# Swaps in a nanobody against galactosyldiacylglycerol synthase

The target is a bacterial galactosyldiacylglycerol synthase.

Target sequence: MIKLSNKETGAFIGHISEQQLQYLIDNLVEEHDADQDYWLNRTQIETFKASGADAELVNLLEMAMGEADELEILWQHQG

Starting nanobody, numbered sequentially along the chain: EVQLLESGGGEVQPGGSLRLSCAASGFPISNANMSWYRQAPGKQREWVSTILYTGEIDYAESVKGRFTISRDNAKNTLYLQMSSLRAEDTAVYYCATNYYEDGDYETGTLKHYWGQGTLVTVKP

Structure prediction before any mutation:
């Protein structure tokens, strides 16, 4: 089980599966190998919707982004 | 019309307890991610706790073990039980929501609302 949180505010986003995490890994570019974080913007959310991405994952991300134009997420393994 | 109305704030001695309420109207909180934030004078608003529409919960490190978030879907009300209060907990506390009108991104429009806030003062 993977916990997602907002890297800047600490706010809880949700829990995702390993498969959902792999989707993020495959579709978002990570700039720092030592960090478990991804940056995304509104355009990437719309691309996920257009591609038919997992609805639960998209809901979590879009709700977390709210009215903002971007979101930096941090992921952590949980038990 | 959507409203979030916080209540339960007041003055309390250090080590004391308060329970905040956020009465929601215009949408069912069972469909929503519900959060508490707080803002102390001269500081940025900071995240306190979230309960997801799934029922999953998390807290900021500064309040873990002292604060408990909960909701009553039948009363459409979010709660924050605060205990072991400290001076640094003094702030205006805000309730916030994000939800889709119809349950997901394919069928509904994302909505976001804030309450007006309730003041909590922990005496020095």
């Amino acid at each position: 089980m993977i916990k997602l949180s907002n890297k800047e505010t600490g706010a809880f986003i949700g829990h995702i599966s390993e498969q959902q995490l792999q989707y993020l890994i495959d579709n978002l570019v990570e700039e720092h190998d030592a960090d478990q974080d991804y940056w995304l913007n509104r355009t990437q959310i719309e691309t996920f919707k257009a591609s038919g991405a997992d609805a639960e994952l998209v809901n979590l991300l879009e709700m977390a982004m709210g009215e903002a134009d971007e979101l930096e997420i941090l992921w952590q393994h949980q038990g | 019309e959507v409203q979030l109305l916080e209540s339960g704030g007041g003055e309390v001695q250090p080590g004391g307890s308060l329970r905040l309420s956020c009465a929601a109207s215009g949408f069912p909180i069972s469909n929503a991610n519900m959060s508490w934030y707080r803002q102390a004078p001269g500081k940025q608003r900071e995240w306190v706790s979230t309960i997801l529409y799934t029922g999953e919960i998390d807290y900021a490190e500064s309040v873990k073990g002292r604060f408990t978030i909960s909701r009553d879907n039948a009363k459409n009300t979010l709660y924050l039980q605060m205990s072991s209060l400290r001076a640094e907990d003094t702030a205006v506390y805000y309730c916030a929501t994000n939800y889709y009108e119809d349950g997901d991104y394919e069928t509904g429009t994302l909505k976001h609302y804030w309450g007006q806030g309730t003041l909590v003062t922990v005496k020095p």

All structures and binding outcomes here are computed, and none has been checked by experiment.

## CDR3 beside target residues 59 to 67

Variant Y100T, predicted affinity: sharply down from the starting design, which is the first template. In the binder's CDR3, Y100 lies against target N59, E62 and M63 and hydrogen-bonds to E62. Threonine keeps no lasting contact, the pose shifts, and binder Y105 and H112 lose their packing with target A55 and E67, respectively. The short side chain probably cannot reach this target helix. Y100 stays.

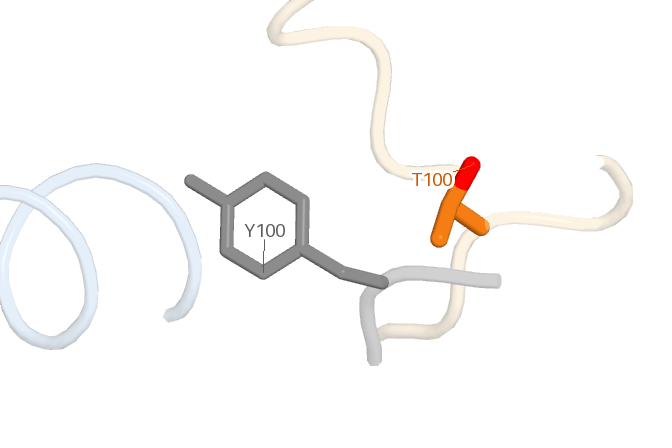
Y100T, with the old binder laid onto the new pose, the old side chain gray and the new one orange; target residues, blue in close-ups, are too distant to be drawn. Throughout, dashed lines are the polar contacts of just the one model drawn; the text follows the consensus of the predictions, so the two can differ.

Consider L110V, which is predicted to improve binding. Valine fills the same CDR3 site as leucine, against target E62, M63 and G66. Nearby, binder H112 gains a backbone hydrogen bond to target E67, while binder N98 and Y100 ease away from target M63 and N59, respectively. The shorter hydrophobic side chain may let the end of CDR3 settle closer to the target loop. L110V enters the template.

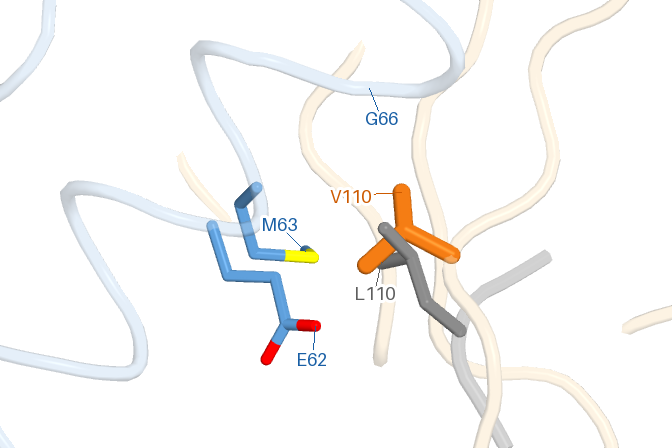
L110V with target E62, M63 and G66.

With E106Y, K111L and H112D together in CDR3, binding is expected to stay level with the template. Position 106 finds no stable partner with either side chain, and 111 only grazes target E67. Binder D112 keeps the histidine's contacts, adding packing with target G66 and a hydrogen bond to the E67 backbone. It also brings a negative charge near that glutamate, which may cancel the gain. The template is unchanged.

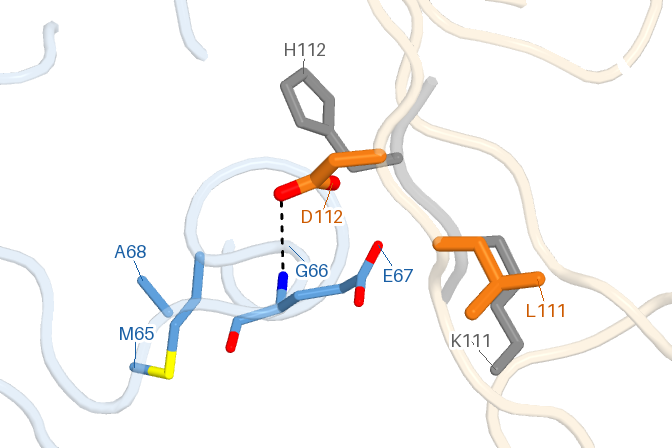
H112D and K111L with target M65, G66, E67 and A68.

## CDR2 and the flanks of CDR3

Judged against the template, L52Y, Y53L and I57Y confer greatly diminished predicted binding. In the template's CDR2, L52 rests on target F12 and I13, Y53 rests on target M63, and I57 brushes target F12. The variant cannot be placed reliably, so its contacts are unknown. The new rings may crowd the F12 surface, or the lost ring may matter at M63, but the swaps cannot be separated.

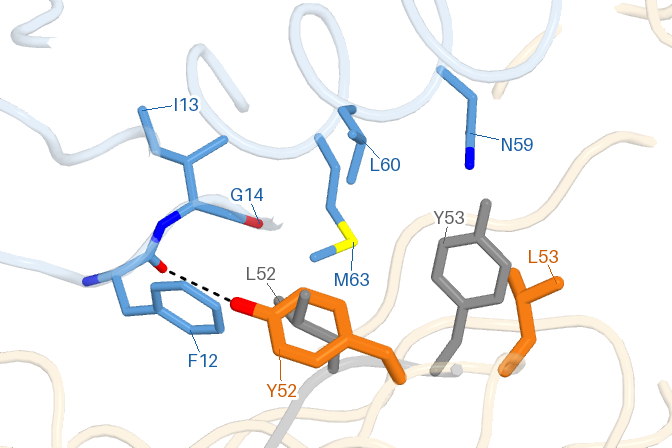
L52Y and Y53L with target F12, I13, G14, N59, L60 and M63.

The variant assessed next carries P28T, Y99F and V110L, and its modelled binding is weaker than the template's. Position 28 in CDR1 stays off the target, and 99 in CDR3 only skims target M63. Restoring binder L110 brings back the packing of binder Y100 on target N59 and removes the backbone hydrogen bond from binder H112 to target E67. This mirrors the earlier swap at 110, making leucine the likeliest cause.

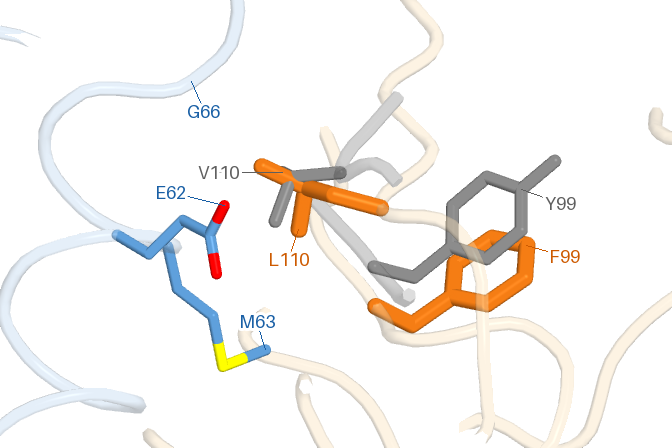
V110L and Y99F with target E62, M63 and G66.

Variant N31M, D58I and Y99F, predicted affinity: far down. In the template, D58 of CDR2 forms a salt bridge with target K3 and leans on target F12, whereas binder N31 and Y99 hardly reach target M63. No dependable pose emerges for the variant. Isoleucine cannot pair with a lysine's charge, so the salt bridge is a plausible loss, though D58I is not tested alone.

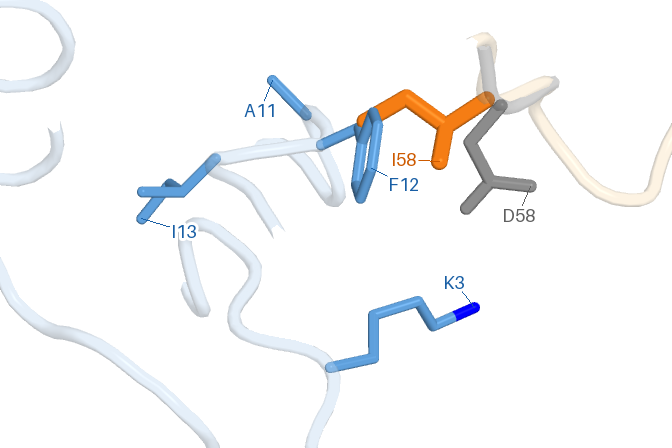
D58I, with the variant laid onto the earlier design's pose, beside target K3, A11, F12 and I13.

Consider H112D alone, which is predicted to leave binding about where it is. As before, aspartate keeps the backbone hydrogen bond to target E67, adds a bond to that residue's backbone and extends its packing to target G66. Repulsion between the neighbouring carboxylates could offset these additions. The template keeps H112.

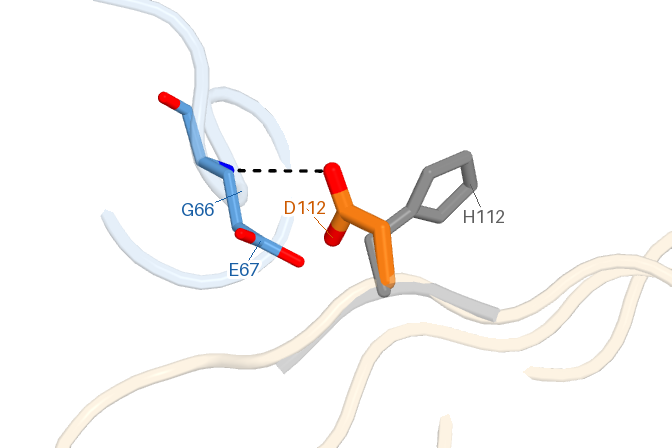
H112D with target G66 and E67.

Once E56D is made in CDR2, binding is expected to match the template. Both acids sit against target F12 and hydrogen-bond to target H15. The site apparently tolerates a side chain one carbon shorter without profiting from it, and E56 remains.

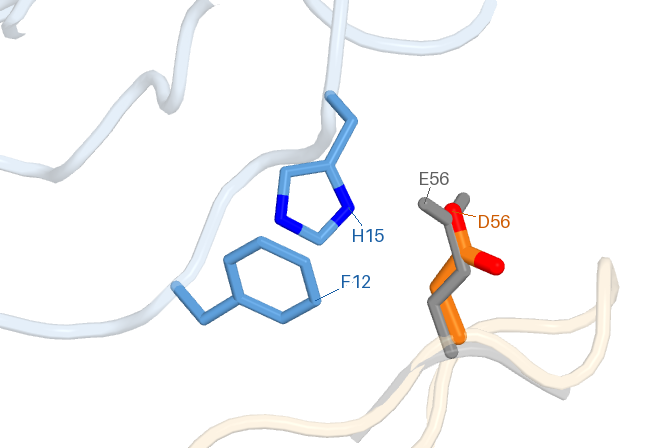
E56D with target F12 and H15.

Against the template, N98L confers much weaker computed binding. Binder N98, early in CDR3, makes only glancing contact with target M63 and G66. Leucine packs against the methionine, but binder H112 loses its backbone hydrogen bond to target E67. A branched hydrophobic group here may disturb how CDR3 sits, although the contacts do not fully explain so large a drop.

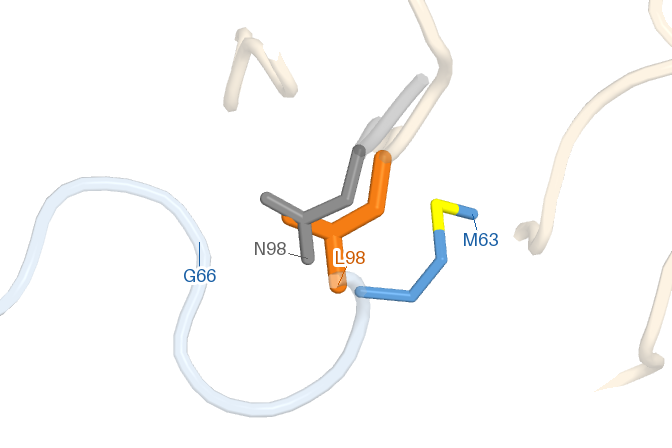
N98L with target M63 and G66.

## The CDR loops around target N59, M63 and F12

Here the variant is N31I, A32G and Y105F, and its predicted binding is stronger than the template's. In CDR1, position 31 still only grazes target M63, and 32 loses its faint contact with that residue. In CDR3, Y105 lies across target K49, A55, V58 and N59, whereas F105 keeps only N59. Binder N98 and Y100 regain packing on target M63 and N59, respectively, and binder H112 loses its backbone bond to target E67. CDR3 seems to reseat, but the contacts single out no swap as the cause. All three enter the template.

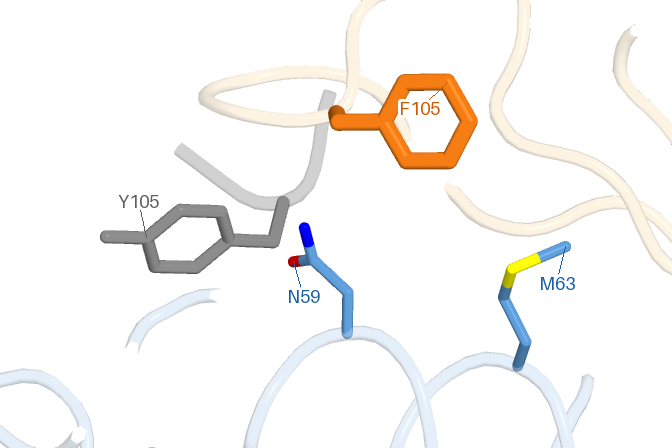
Y105F, with the old binder laid onto the new pose, beside target N59 and M63.

Variant D58P, N98P and F105Y, predicted affinity: steeply down. In the template, binder D58 pairs with target K3, binder N98 meets target M63, and binder F105 meets target N59. The variant has no trustworthy pose to compare. Proline removes the charge at 58 and restricts the backbone at both 58 and 98, so these swaps are more suspect than the return to tyrosine.

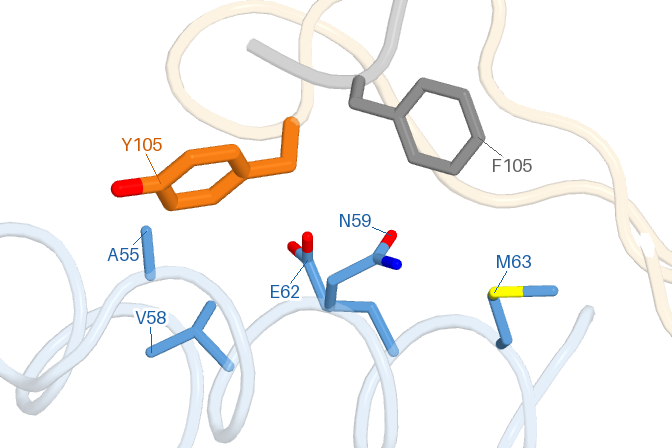
F105Y with target A55, V58, N59, E62 and M63.

Consider E56S, which leaves modelled binding essentially unchanged. Serine keeps CDR2 in contact with target F12 but gives up the hydrogen bond to target H15. Taken with E56D, this suggests that neither that bond nor the negative charge contributes much. The template stands.

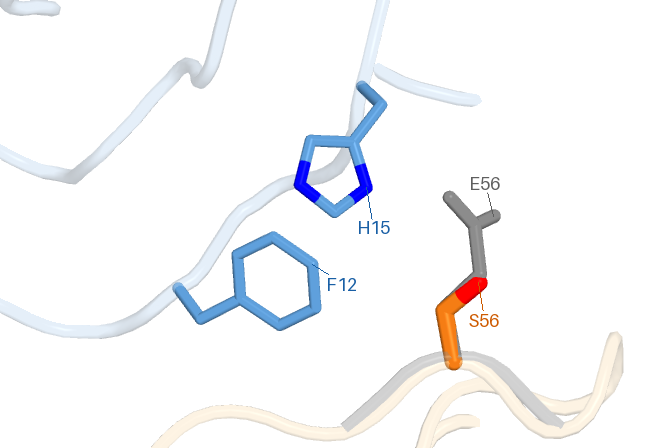
E56S with target F12 and H15.

With T50W, N98Q and K111R in place, binding is expected to fall far below the template. Binder T50 in CDR2 sits against target F12, binder N98 touches target M63, and binder K111 scarcely meets target E67. The variant's placement is too uncertain to yield contacts. Tryptophan may be too bulky for the space beside F12, though the other swaps could contribute.

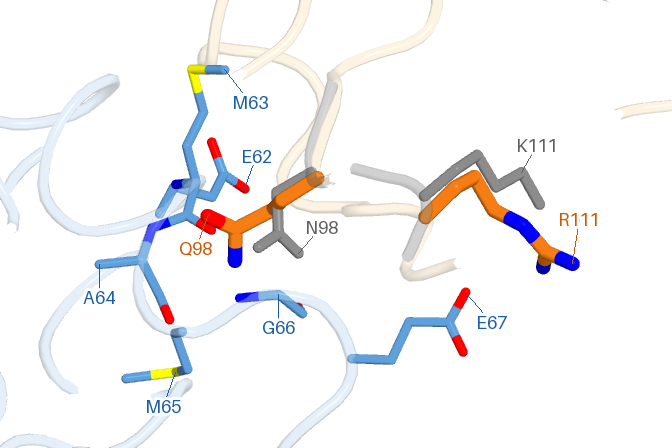
N98Q and K111R, with the variant laid onto the earlier design's pose, beside target residues E62 through E67.

Relative to the template, E56D, F105T and V110R confer much poorer predicted binding. Binder D56 keeps the glutamate's contacts, and T105 trades ring packing on target N59 for a hydrogen bond. Binder R110 leaves target E62 and M63, bonds to the backbone of target G66 and lies against the similarly charged target R42. Binder T50 and N98 lose their packing, and binder Y100 loses a hydrogen bond to target N59. Since E56D is neutral on the earlier template, lost hydrophobic packing and charge repulsion in CDR3 are the likelier causes.

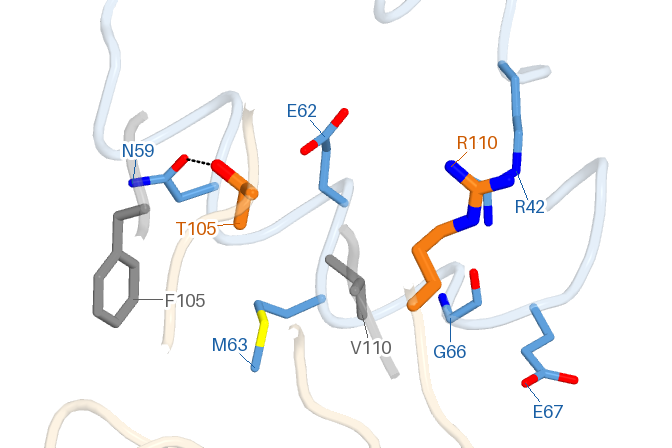
V110R and F105T with target R42, N59, E62, M63, G66 and E67.

The swap assessed here is N98K, and its computed binding is on par with the template's. Lysine gives up the asparagine's packing on target M63, instead hydrogen-bonding to the backbone of target A64 and lying against target G66. A flexible side chain with a polar tip seems able to find an equivalent arrangement. N98 stays.

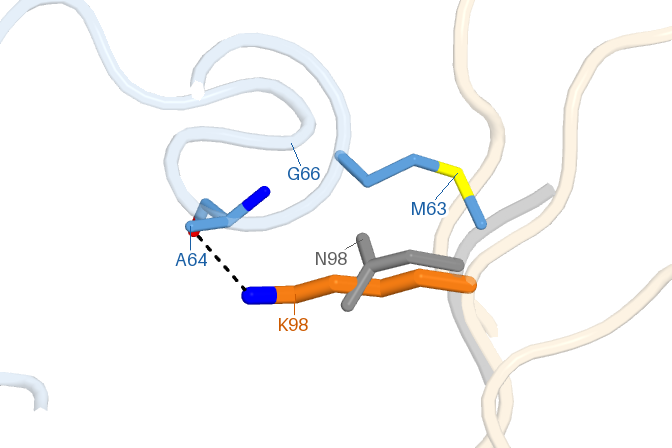
N98K with target M63, A64 and G66.

Variant T50I, I57L and D58M, predicted affinity: heavily down. All three CDR2 positions border target F12 in the template, 57 only marginally, and binder D58 also holds the salt bridge to target K3. The variant finds no convincing pose. Methionine cannot replace the charge pair, which again points toward position 58 without isolating it.

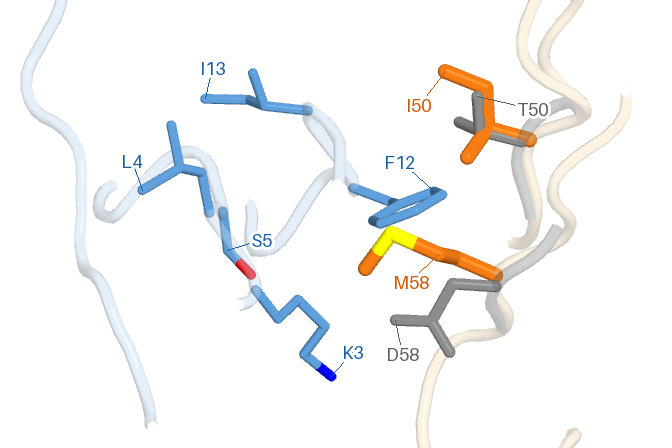
D58M and T50I, with the variant laid onto the earlier design's pose, beside target K3, L4, S5, F12 and I13.

## The target surface from K49 to E67

Consider E106Y, K111L and H112D on the present template, where they are predicted to improve binding. Binder E106 has no lasting partner, but Y106 lies across target K49, A55 and V58. It hydrogen-bonds through its own backbone to target K49 and N59, and also bonds to the K49 backbone. Binder L111 stays peripheral, D112 gains packing on target G66 and hydrogen bonds with target E67 despite their like charges, and binder N98 loosens from target M63.

The same swaps are neutral on the earlier template, where binder Y105 covers target K49, A55 and V58. With F105 that patch is vacant, which plausibly lets Y106 take it, though no variant isolates E106Y. All three swaps enter the template.

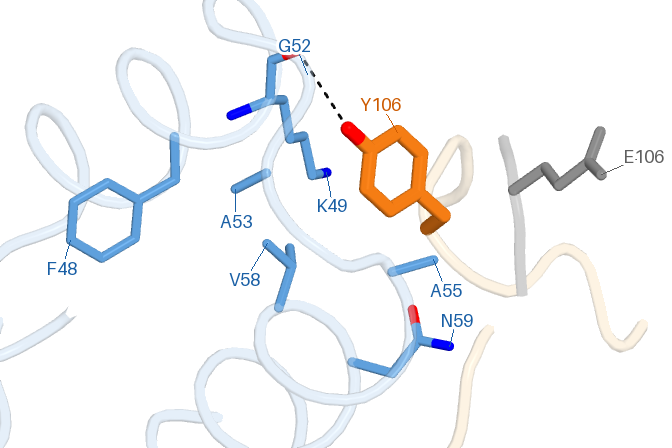
E106Y with target F48, K49, G52, A53, A55, V58 and N59.

Once N98Y is introduced, binding is expected to decrease relative to the template. Tyrosine presses on target M63 and G66, which the asparagine only brushes. Meanwhile binder D112 loses its packing on G66 and its hydrogen bond to the backbone of target E67. As with leucine, added packing at 98 appears to come at the expense of position 112.

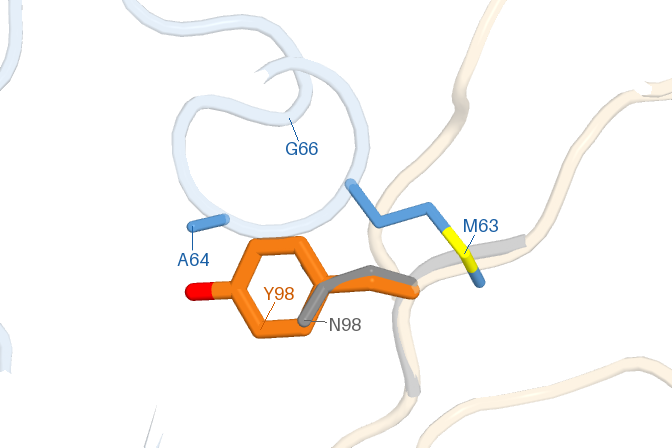
N98Y with target M63, A64 and G66.

Judged against the template, Y53H, D58S and Y106F confer far weaker predicted binding. The swaps shrink the binder ring that rests on target M63, remove the acid paired with target K3, and strip the hydroxyl that probably bonds to the backbone of target K49. Any of these could matter, and without a reliable pose their shares remain unresolved. The template is retained.

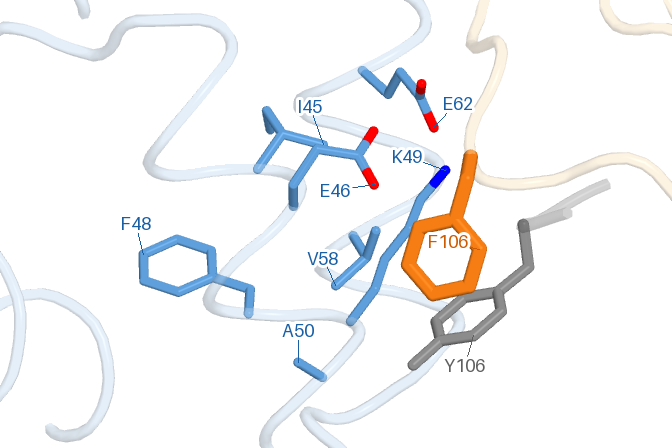
Y106F, with the variant laid onto the earlier design's pose, beside target I45, E46, F48, K49, A50, V58 and E62.

## The whole interface

The best design overall carries N31I, A32G, Y105F, E106Y, L110V, K111L and H112D. Its predicted binding is far better than that of the starting nanobody, and its interface is modelled with confidence.

Final sequence: EVQLLESGGGEVQPGGSLRLSCAASGFPISIGNMSWYRQAPGKQREWVSTILYTGEIDYAESVKGRFTISRDNAKNTLYLQMSSLRAEDTAVYYCATNYYEDGDFYTGTVLDYWGQGTLVTVKP

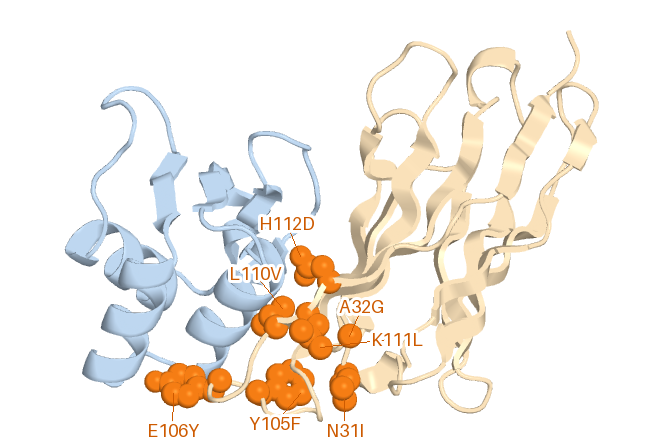
The final complex, with the target pale blue, the binder pale orange and the side chains that differ from the start as orange spheres.

Along the target's helices, the predictions favor aromatic side chains in CDR3. Binder Y100 spans target N59, E62 and M63, with binder F105 beside it and binder Y106 covering target K49, A55 and V58. Positions 105 and 106 are best chosen together, since tyrosines there seem to compete for one patch. At binder 110, compact valine is favored over leucine. Binder 112 can be histidine or aspartate against target E67.

Around target F12, the favored designs keep framework W47 and the CDR2 residues T50, L52 and D58, with neighbouring Y53 on target M63. An acid at binder 58, facing target K3, looks important: every variant lacking it fares far worse, although each carries other swaps too. Binder 56 is permissive, accepting glutamate, aspartate or serine.

The predictions argue against shortening binder Y100 to threonine and against leucine or tyrosine at binder 98, where asparagine or lysine serves better. More tentatively, because the evidence comes from combined swaps, they disfavor extra bulk in CDR2 beside target F12, proline at binder 58 or 98, and a positive charge at binder 110 near target R42.